# Side-chain replacements in a minibinder against a phage pre-tape measure protein

The target, a phage pre-tape measure protein from Alphaproteobacteria (possibly one domain of it), had the sequence: MALKYTVKTKDVKDGDEVVGSVHGLSFNAIVGLINLNREVVETLFNKFSGREAESITDTEISAVGMEMLETAPLFVAQVIAEATDAFDGYDPKDENAVNPLDTIMSMPLGLQLAFLQEIMPLTFNAGGGVKKMLALALKASQGASQSGN

The starting minibinder, of 94 residues, was: SEARRRFLEERLERLERLLRELREGINDATPEIAERILAALREVADLLAEQVPSLPPIAPVIPDPDDEDAFRRFAHRQYALADAFIKQARARLA

In silico complex, binder last:
């Protein structure tokens, strides 16, 4: 039987203009984010502990996103870059290249929040919710350390 | 303190030089280049300490070096991350 999954995407708009398209974060992308931002990811897990993904509102995503933009702006940029494939075509040897993370961090705060609002449902609704996905990713990131505990 | 700040600045200067050197070879797509960029990225994350705990990470999925396009794209991505982390660390010291 052939696999029938295709990647779901959602356009992000600024007014009437589409400014990007996002897909959900893969498990490997989430593990990579944890490798560099573990405390941030653990904080998110704790905030949503006991919550179902469907109960988390756009207002709550925006409030958490605002907090993350203040305390961990590069984490937000990494999330958006992963969801938009922003590194495609980036070549640091090109003297005219702009680091995609710099481009993302230069976007207005409201636009960065709009990206997060679209990424969140795409990432977690198919995976059994925010809590389950973060728990699996945190557990996987700790696998190498289990031998000494 | 001023001694701790100067120590951190010296580390950042070394990392900035390393990244510039690695940039020159970035399109040659070697595992050694990728490992050095990952090491620089981890060192910068440690400098930002409050954001990344010292727990051992699971390594990202590293493409087969014989798939040169995939490996080069991986190296470019890790370079971008290290570069952005260094800029953030530099801004916090300013």
């Amino acid at each position: 039987m052939a696999l029938k999954y295709t990647v779901k995407t959602k356009d992000v708009k600024d007014g009437d203009e589409v400014v990007g398209s996002v897909h959900g974060l893969s498990f490997n992308a989430i593990v990579g984010l944890i490798n560099l931002n573990r405390e941030v990811v653990e904080t998110l897990f704790n905030k949503f502990s006991g919550r179902e993904a469907e109960s988390i509102t756009d207002t709550e995503i925006s409030a958490v996103g605002m907090e993350m933009l203040e305390t961990a702006p590069l984490f937000v940029a990494q999330v958006i870059a992963e969801a938009t494939d922003a590194f495609d075509g980036y070549d640091p040897k090109d003297e005219n290249a702009v680091n995609p993370l710099d481009t993302i961090m230069s976007m207005p705060l409201g636009l960065q929040l709009a990206f997060l609002q679209e990424i969140m449902p795409l990432t977690f609704n198919a995976g059994g919710g925010v809590k389950k996905m973060l728990a699996l990713a945190l557990k996987a990131s700790q696998g190498a350390s289990q031998s000494g505990n | 303190s001023e001694a701790r700040r100067r120590f951190l600045e010296e580390r950042l200067e070394r990392l900035e030089r390393l990244l510039r050197e690695l940039r020159e070879g970035i399109n040659d797509a070697t595992p050694e280049i990728a490992e050095r960029i990952l090491a620089a990225l981890r060192e910068v994350a440690d400098l930002l300490a409050e954001q990344v705990p010292s727990l051992p990470p699971i390594a990202p999925v590293i493409p087969d070096p014989d798939d040169e396009d995939a490996f080069r794209r991986f190296a470019h991505r890790q370079y971008a991350l290290a570069d952005a982390f260094i800029k953030q660390a530099r801004a916090r010291l300013a």

The binder's third helix lay across the target's Leu36, Leu74, Phe87 and Leu101, with the target's acidic Glu82 and Asp102 alongside. The end of its first helix met the target loop from Tyr90 to Lys93, while a long binder loop passed Arg38, Glu39 and Ser141.

All structures and binding effects described here came from calculation rather than experiment. Each step was compared with the baseline, the best design so far, and only replacements that ranked better were carried forward.

## 1. R77K

Replacing the binder's Arg77, in the third helix, left predicted binding essentially unchanged. Although the binder shifted, lysine preserved both the salt bridge to the target's Glu82 and the packing against its Phe87, suggesting that either long, positive side chain suited the position.

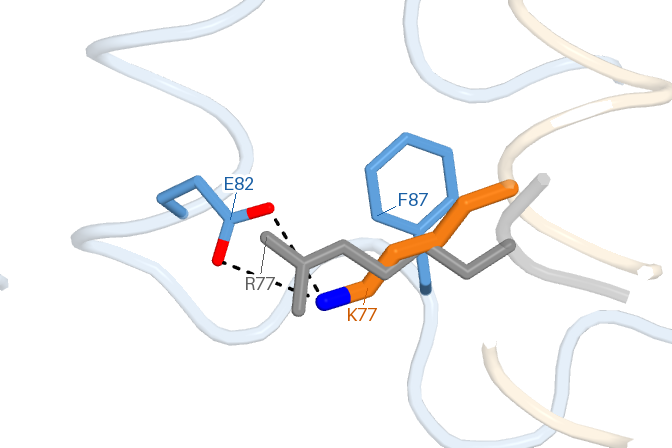
R77K beside Glu82 and Phe87, with the old side chain gray, the new one orange and target residues blue. In every panel, a dashed line is a polar contact in that particular model; the text goes by what most predictions agree on, which may be fewer bonds.

## 2. R77A

With alanine at the same position, predicted binding was weaker. Ala77 still touched the target's Phe87 but could not pair with Glu82. Set against the lysine result, this pointed to the charge as the useful feature.

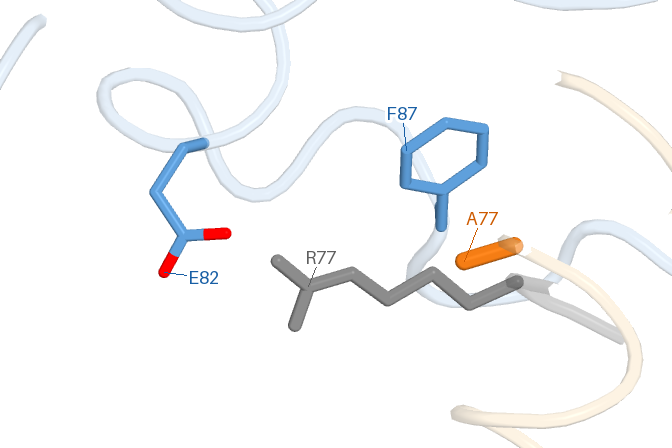
R77A with the target's Glu82 and Phe87.

## 3. A80E

The predicted effect of A80E was strongly negative. Ala80, in the third helix, had nestled against the target's Phe87 and Tyr90, its backbone hydrogen-bonded to Asn99. The variant could not be placed reliably on the target; probably this aromatic surface could not accommodate a larger, charged group.

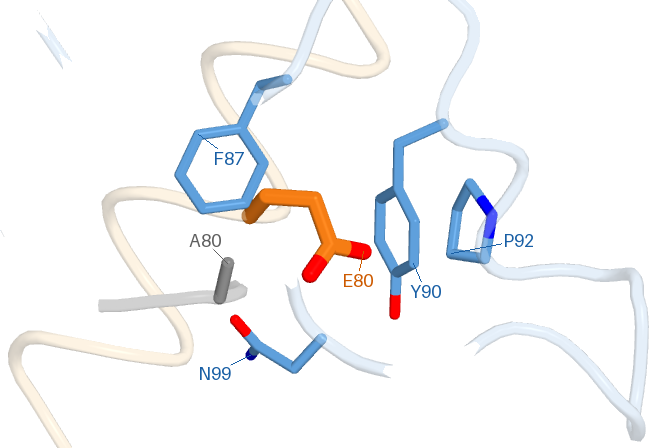
A80E among the target's Phe87, Tyr90, Pro92 and Asn99.

## 4. N27L

N27L, in the loop after the first helix, ranked worse. Asn27 had hydrogen-bonded to the target's Asp91, which a leucine side chain cannot do. The binder also moved, and its Glu24 lost a backbone hydrogen bond to the target's Lys93, so the cost may have extended beyond one residue.

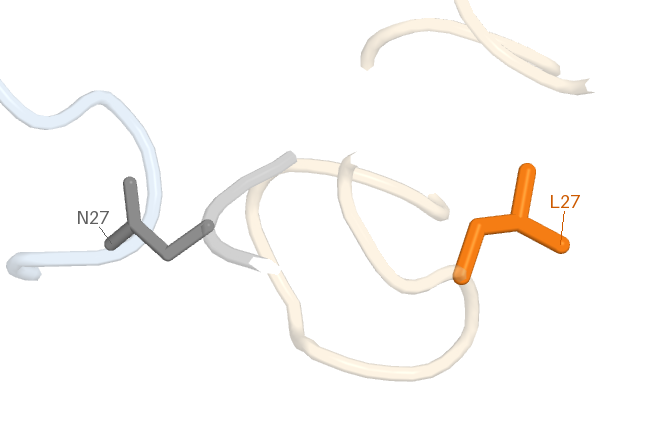
N27L, with the old binder superimposed on the new pose and no target residue near enough to show.

## 5. A59S

Predicted binding was about the same after A59S, in the long loop. Alanine had made no lasting contact, and serine only grazed the target's Asn35, apparently leaving its hydroxyl little to do.

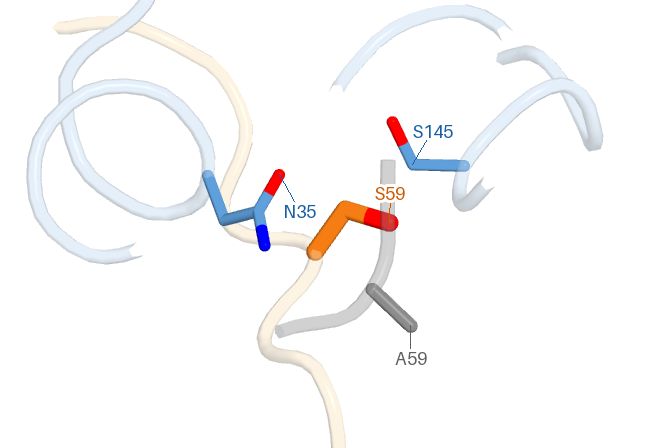
A59S near the target's Asn35 and Ser145, with the old binder overlaid on the new pose.

## 6. I58N

At the neighbouring loop position, I58N improved predicted binding and entered the baseline. Isoleucine had rested on the target's Ser141, whereas asparagine lay against Glu39. The binder moved, bringing its Val61 onto the target's Asn35 and Ser145 but breaking the bond from its Asn27 to Asp91. An amide plausibly suited these polar surroundings better than a hydrocarbon.

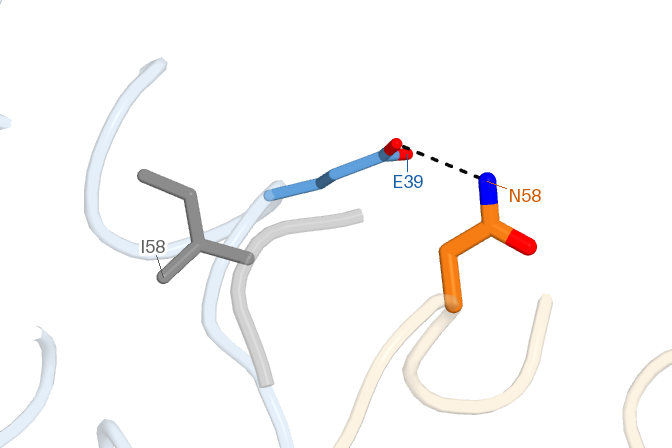
I58N beside the target's Glu39, with the old binder overlaid on the new pose.

## 7. R73N

R73N, in the third helix, made no appreciable difference to predicted binding. Arg73 had only brushed the target's Glu82, and asparagine found no consistent partner. Unlike the charge at position 77, this one seemed dispensable.

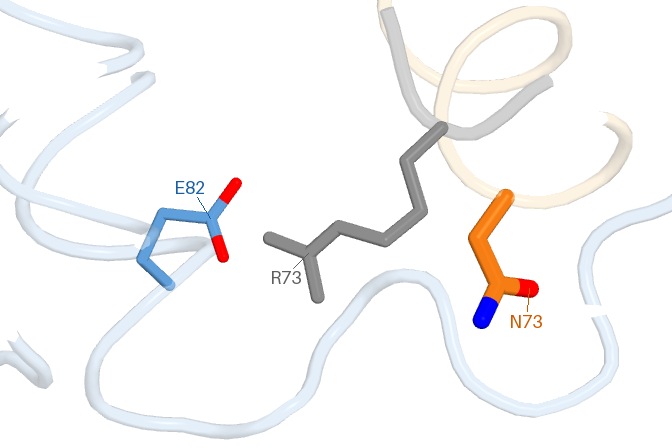
R73N near the target's Glu82.

## 8. I26L

The replacement I26L, just past the first helix, ranked level with the baseline. Isoleucine had touched the target's Pro92 and Lys93, while leucine kept only Pro92. Contacts gained elsewhere, including packing of the binder's Leu41 on the target's Leu36, may have offset the losses.

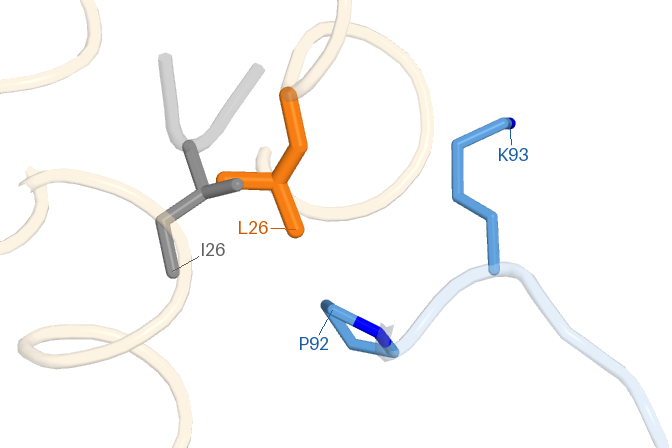
I26L with the target's Pro92 and Lys93.

## 9. R23M

Predicted binding was reduced by R23M, in the first helix. Methionine lay against the target's Pro92 and Lys93 just as arginine had, so local packing did not explain the result. The lost charge, near an acidic target loop, or the accompanying shift of the binder may have contributed.

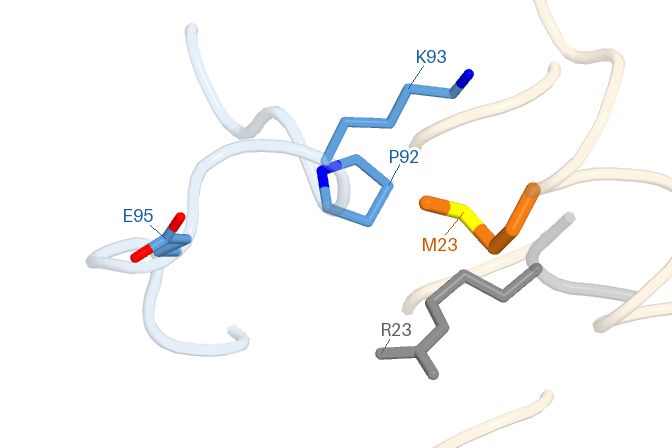
R23M with the target's Pro92, Lys93 and Glu95.

## 10. F85L

F85L, in the third helix, had a negative predicted effect. Both side chains contacted the target's Leu74, but the smaller leucine may have covered this hydrophobic patch less fully than the aromatic ring.

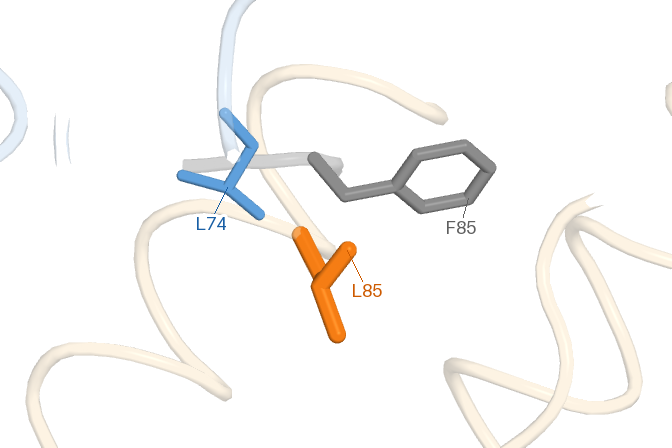
F85L against the target's Leu74.

## 11. R77Y

Tyrosine in place of Arg77 ranked worse. It retained contact with the target's Phe87 and hydrogen-bonded to the target's Gln78, but gave up the salt bridge to Glu82. Together with the lysine and alanine results, this implied that neither bulk nor a neutral hydrogen bond could substitute for positive charge.

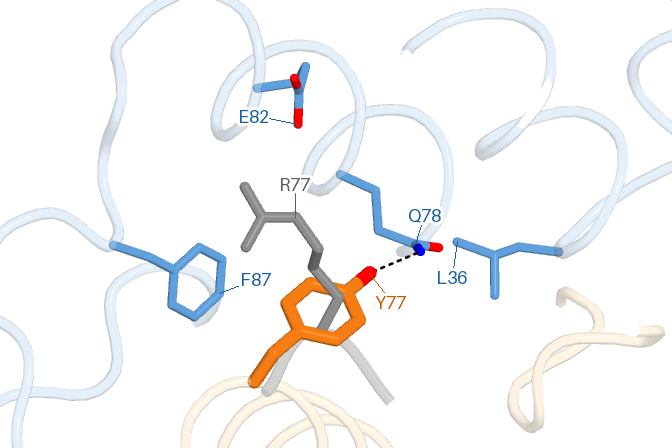
R77Y among the target's Leu36, Gln78, Glu82 and Phe87.

## 12. V52S

Predicted binding was stronger with V52S, which joined I58N in the baseline. Neither residue at this loop position made sustained contact with the target, so the effect was presumably indirect. In the shifted complex, the binder's Glu24 formed a salt bridge with the target's Lys93, its Asn27 regained Asp91, and its Leu41 met Leu36.

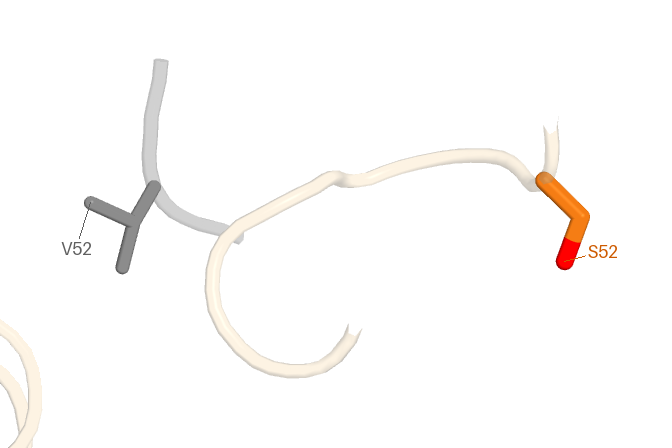
V52S, with the old binder superimposed on the new pose and no target residue within drawing range.

## 13. N58I

Restoring isoleucine at position 58 weakened predicted binding. In this baseline, Asn58 had hydrogen-bonded to the backbone of the target's Ala140, and through its own backbone to Asn35 and Ser141. Isoleucine kept only the bond to Asn35. Asparagine was thus preferred in both backgrounds, probably for its polarity, although its partners differed.

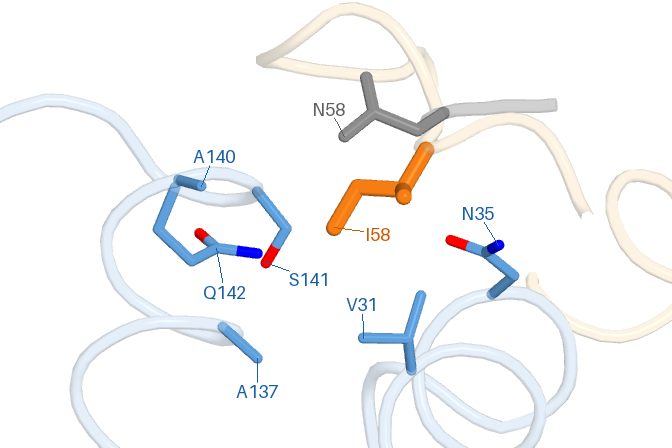
N58I with target residues including Asn35, Ala140 and Ser141.

## 14. S54L

S54L, in the long loop, left predicted binding much as it was. Serine had skimmed the target's Gln142, while leucine settled on Pro73. As the binder moved, its Arg23 and Glu24 lost polar links to the target's Pro92 and Lys93, perhaps cancelling any benefit from the new packing.

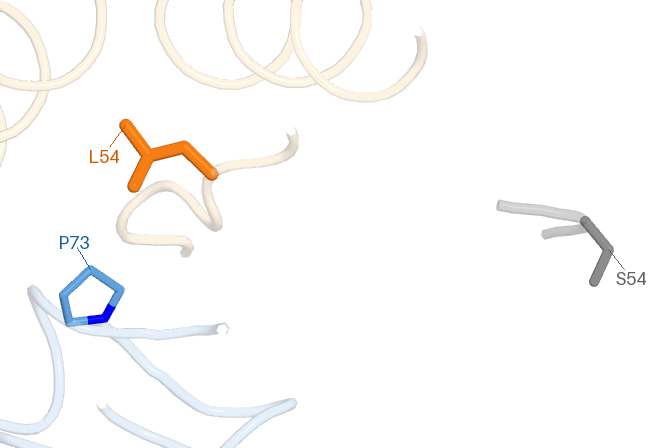
S54L by the target's Pro73, with the old binder overlaid on the new pose.

## 15. A84I

A84I, in the third helix, ranked far worse. Alanine had sat against the target's Leu101; isoleucine also reached Leu74, Asn99 and Asp102. The binder was displaced, and its Asn58 lost the backbone hydrogen bond to the target's Asn35. The branched side chain probably crowded a close fit, despite touching more of the target.

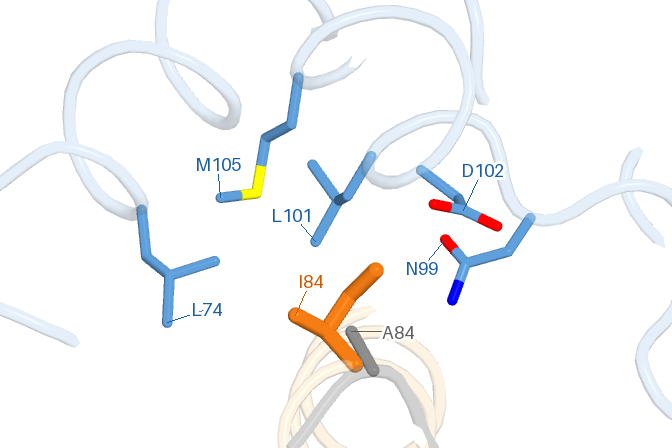
A84I among the target's Leu74, Asn99, Leu101, Asp102 and Met105.

## 16. A45V

The predicted effect of A45V, in the second helix, was positive, and it was added to the baseline. Alanine had scarcely reached the target's Leu36, whereas valine packed against it. Here the added hydrophobic bulk appeared to fill available space, outweighing the loss of the salt bridge from the binder's Glu24 to the target's Lys93.

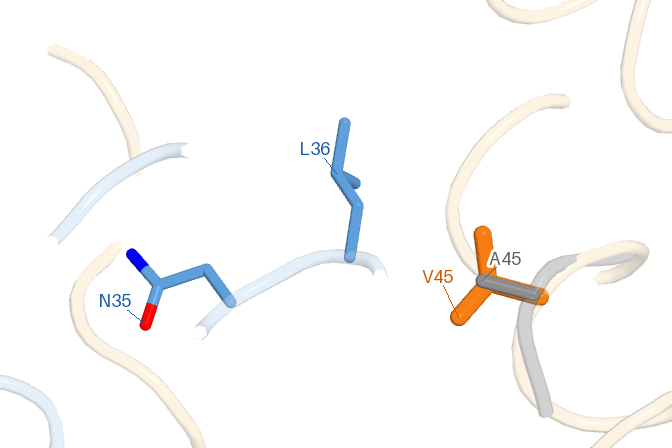
A45V beside the target's Asn35 and Leu36.

## 17. Q51L

Predicted binding was much weaker after Q51L, in the long loop. The backbone of Gln51 had hydrogen-bonded to the target's Glu39, but leucine made no persistent contact. The binder's Glu50 also lost its bond to Glu39, and Val45 left the target's Leu36. Since leucine has the same backbone groups, an altered loop conformation was a likely cause.

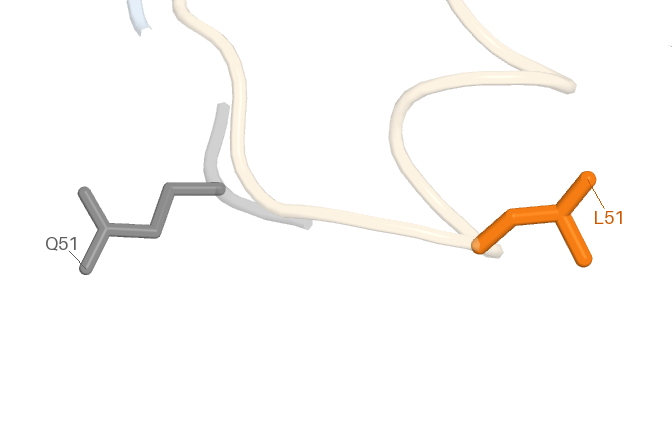
Q51L, with the old binder superimposed on the new pose and no target residue close enough to appear.

## 18. L81F

L81F, in the third helix, reduced predicted binding. Leucine had packed on the target's Leu36, Gln78 and Phe87; phenylalanine exchanged Phe87 for Leu74 and Leu101. The ring may have been too bulky, since the binder shifted and its Arg42, Val45 and Glu50 lost their respective contacts with the target's Asn35, Leu36 and Glu39.

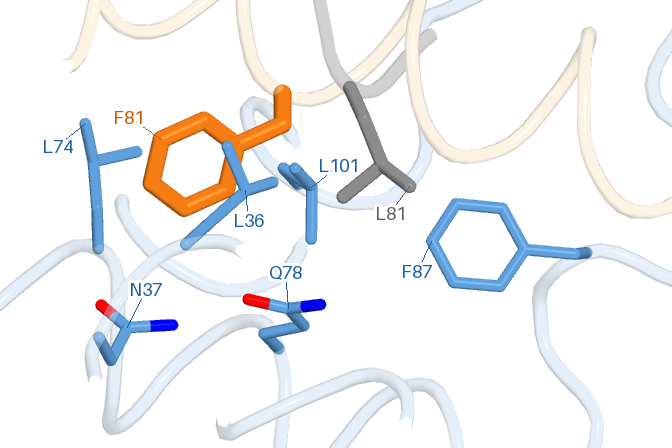
L81F with target residues including Leu36, Leu74, Gln78, Phe87 and Leu101.

## The final design and the target's preferences

The best design carried I58N, V52S and A45V, had a confidently predicted interface, and ranked far better than the start: SEARRRFLEERLERLERLLRELREGINDATPEIAERILAALREVVDLLAEQSPSLPPNAPVIPDPDDEDAFRRFAHRQYALADAFIKQARARLA

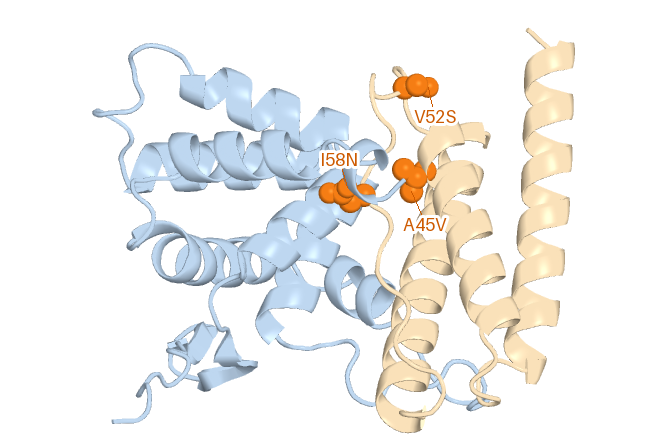
The final complex, with the target pale blue, the binder pale orange and the side chains that differ from the start as orange spheres.

The predictions favored a closely fitted third helix, with alanine at binder positions 80 and 84, leucine at 81 and phenylalanine at 85, covering the target's Leu36, Leu74, Phe87 and Leu101. Binder position 77 called for arginine or lysine opposite Glu82, and valine at 45 extended the packing on Leu36. Around this core, they favored the binder's Arg23 and Asn27 beside the target loop bearing Asp91 and Pro92, and polar Gln51, Ser52 and Asn58 in the long binder loop. Binder positions 26, 54, 59 and 73 tolerated the replacements tried.

The changes disfavored by the predictions were glutamate at binder position 80, extra bulk at 81 or 84, a smaller side chain at 85, loss of positive charge at 23 or 77, and hydrophobic residues at 27, 51, 52 or 58.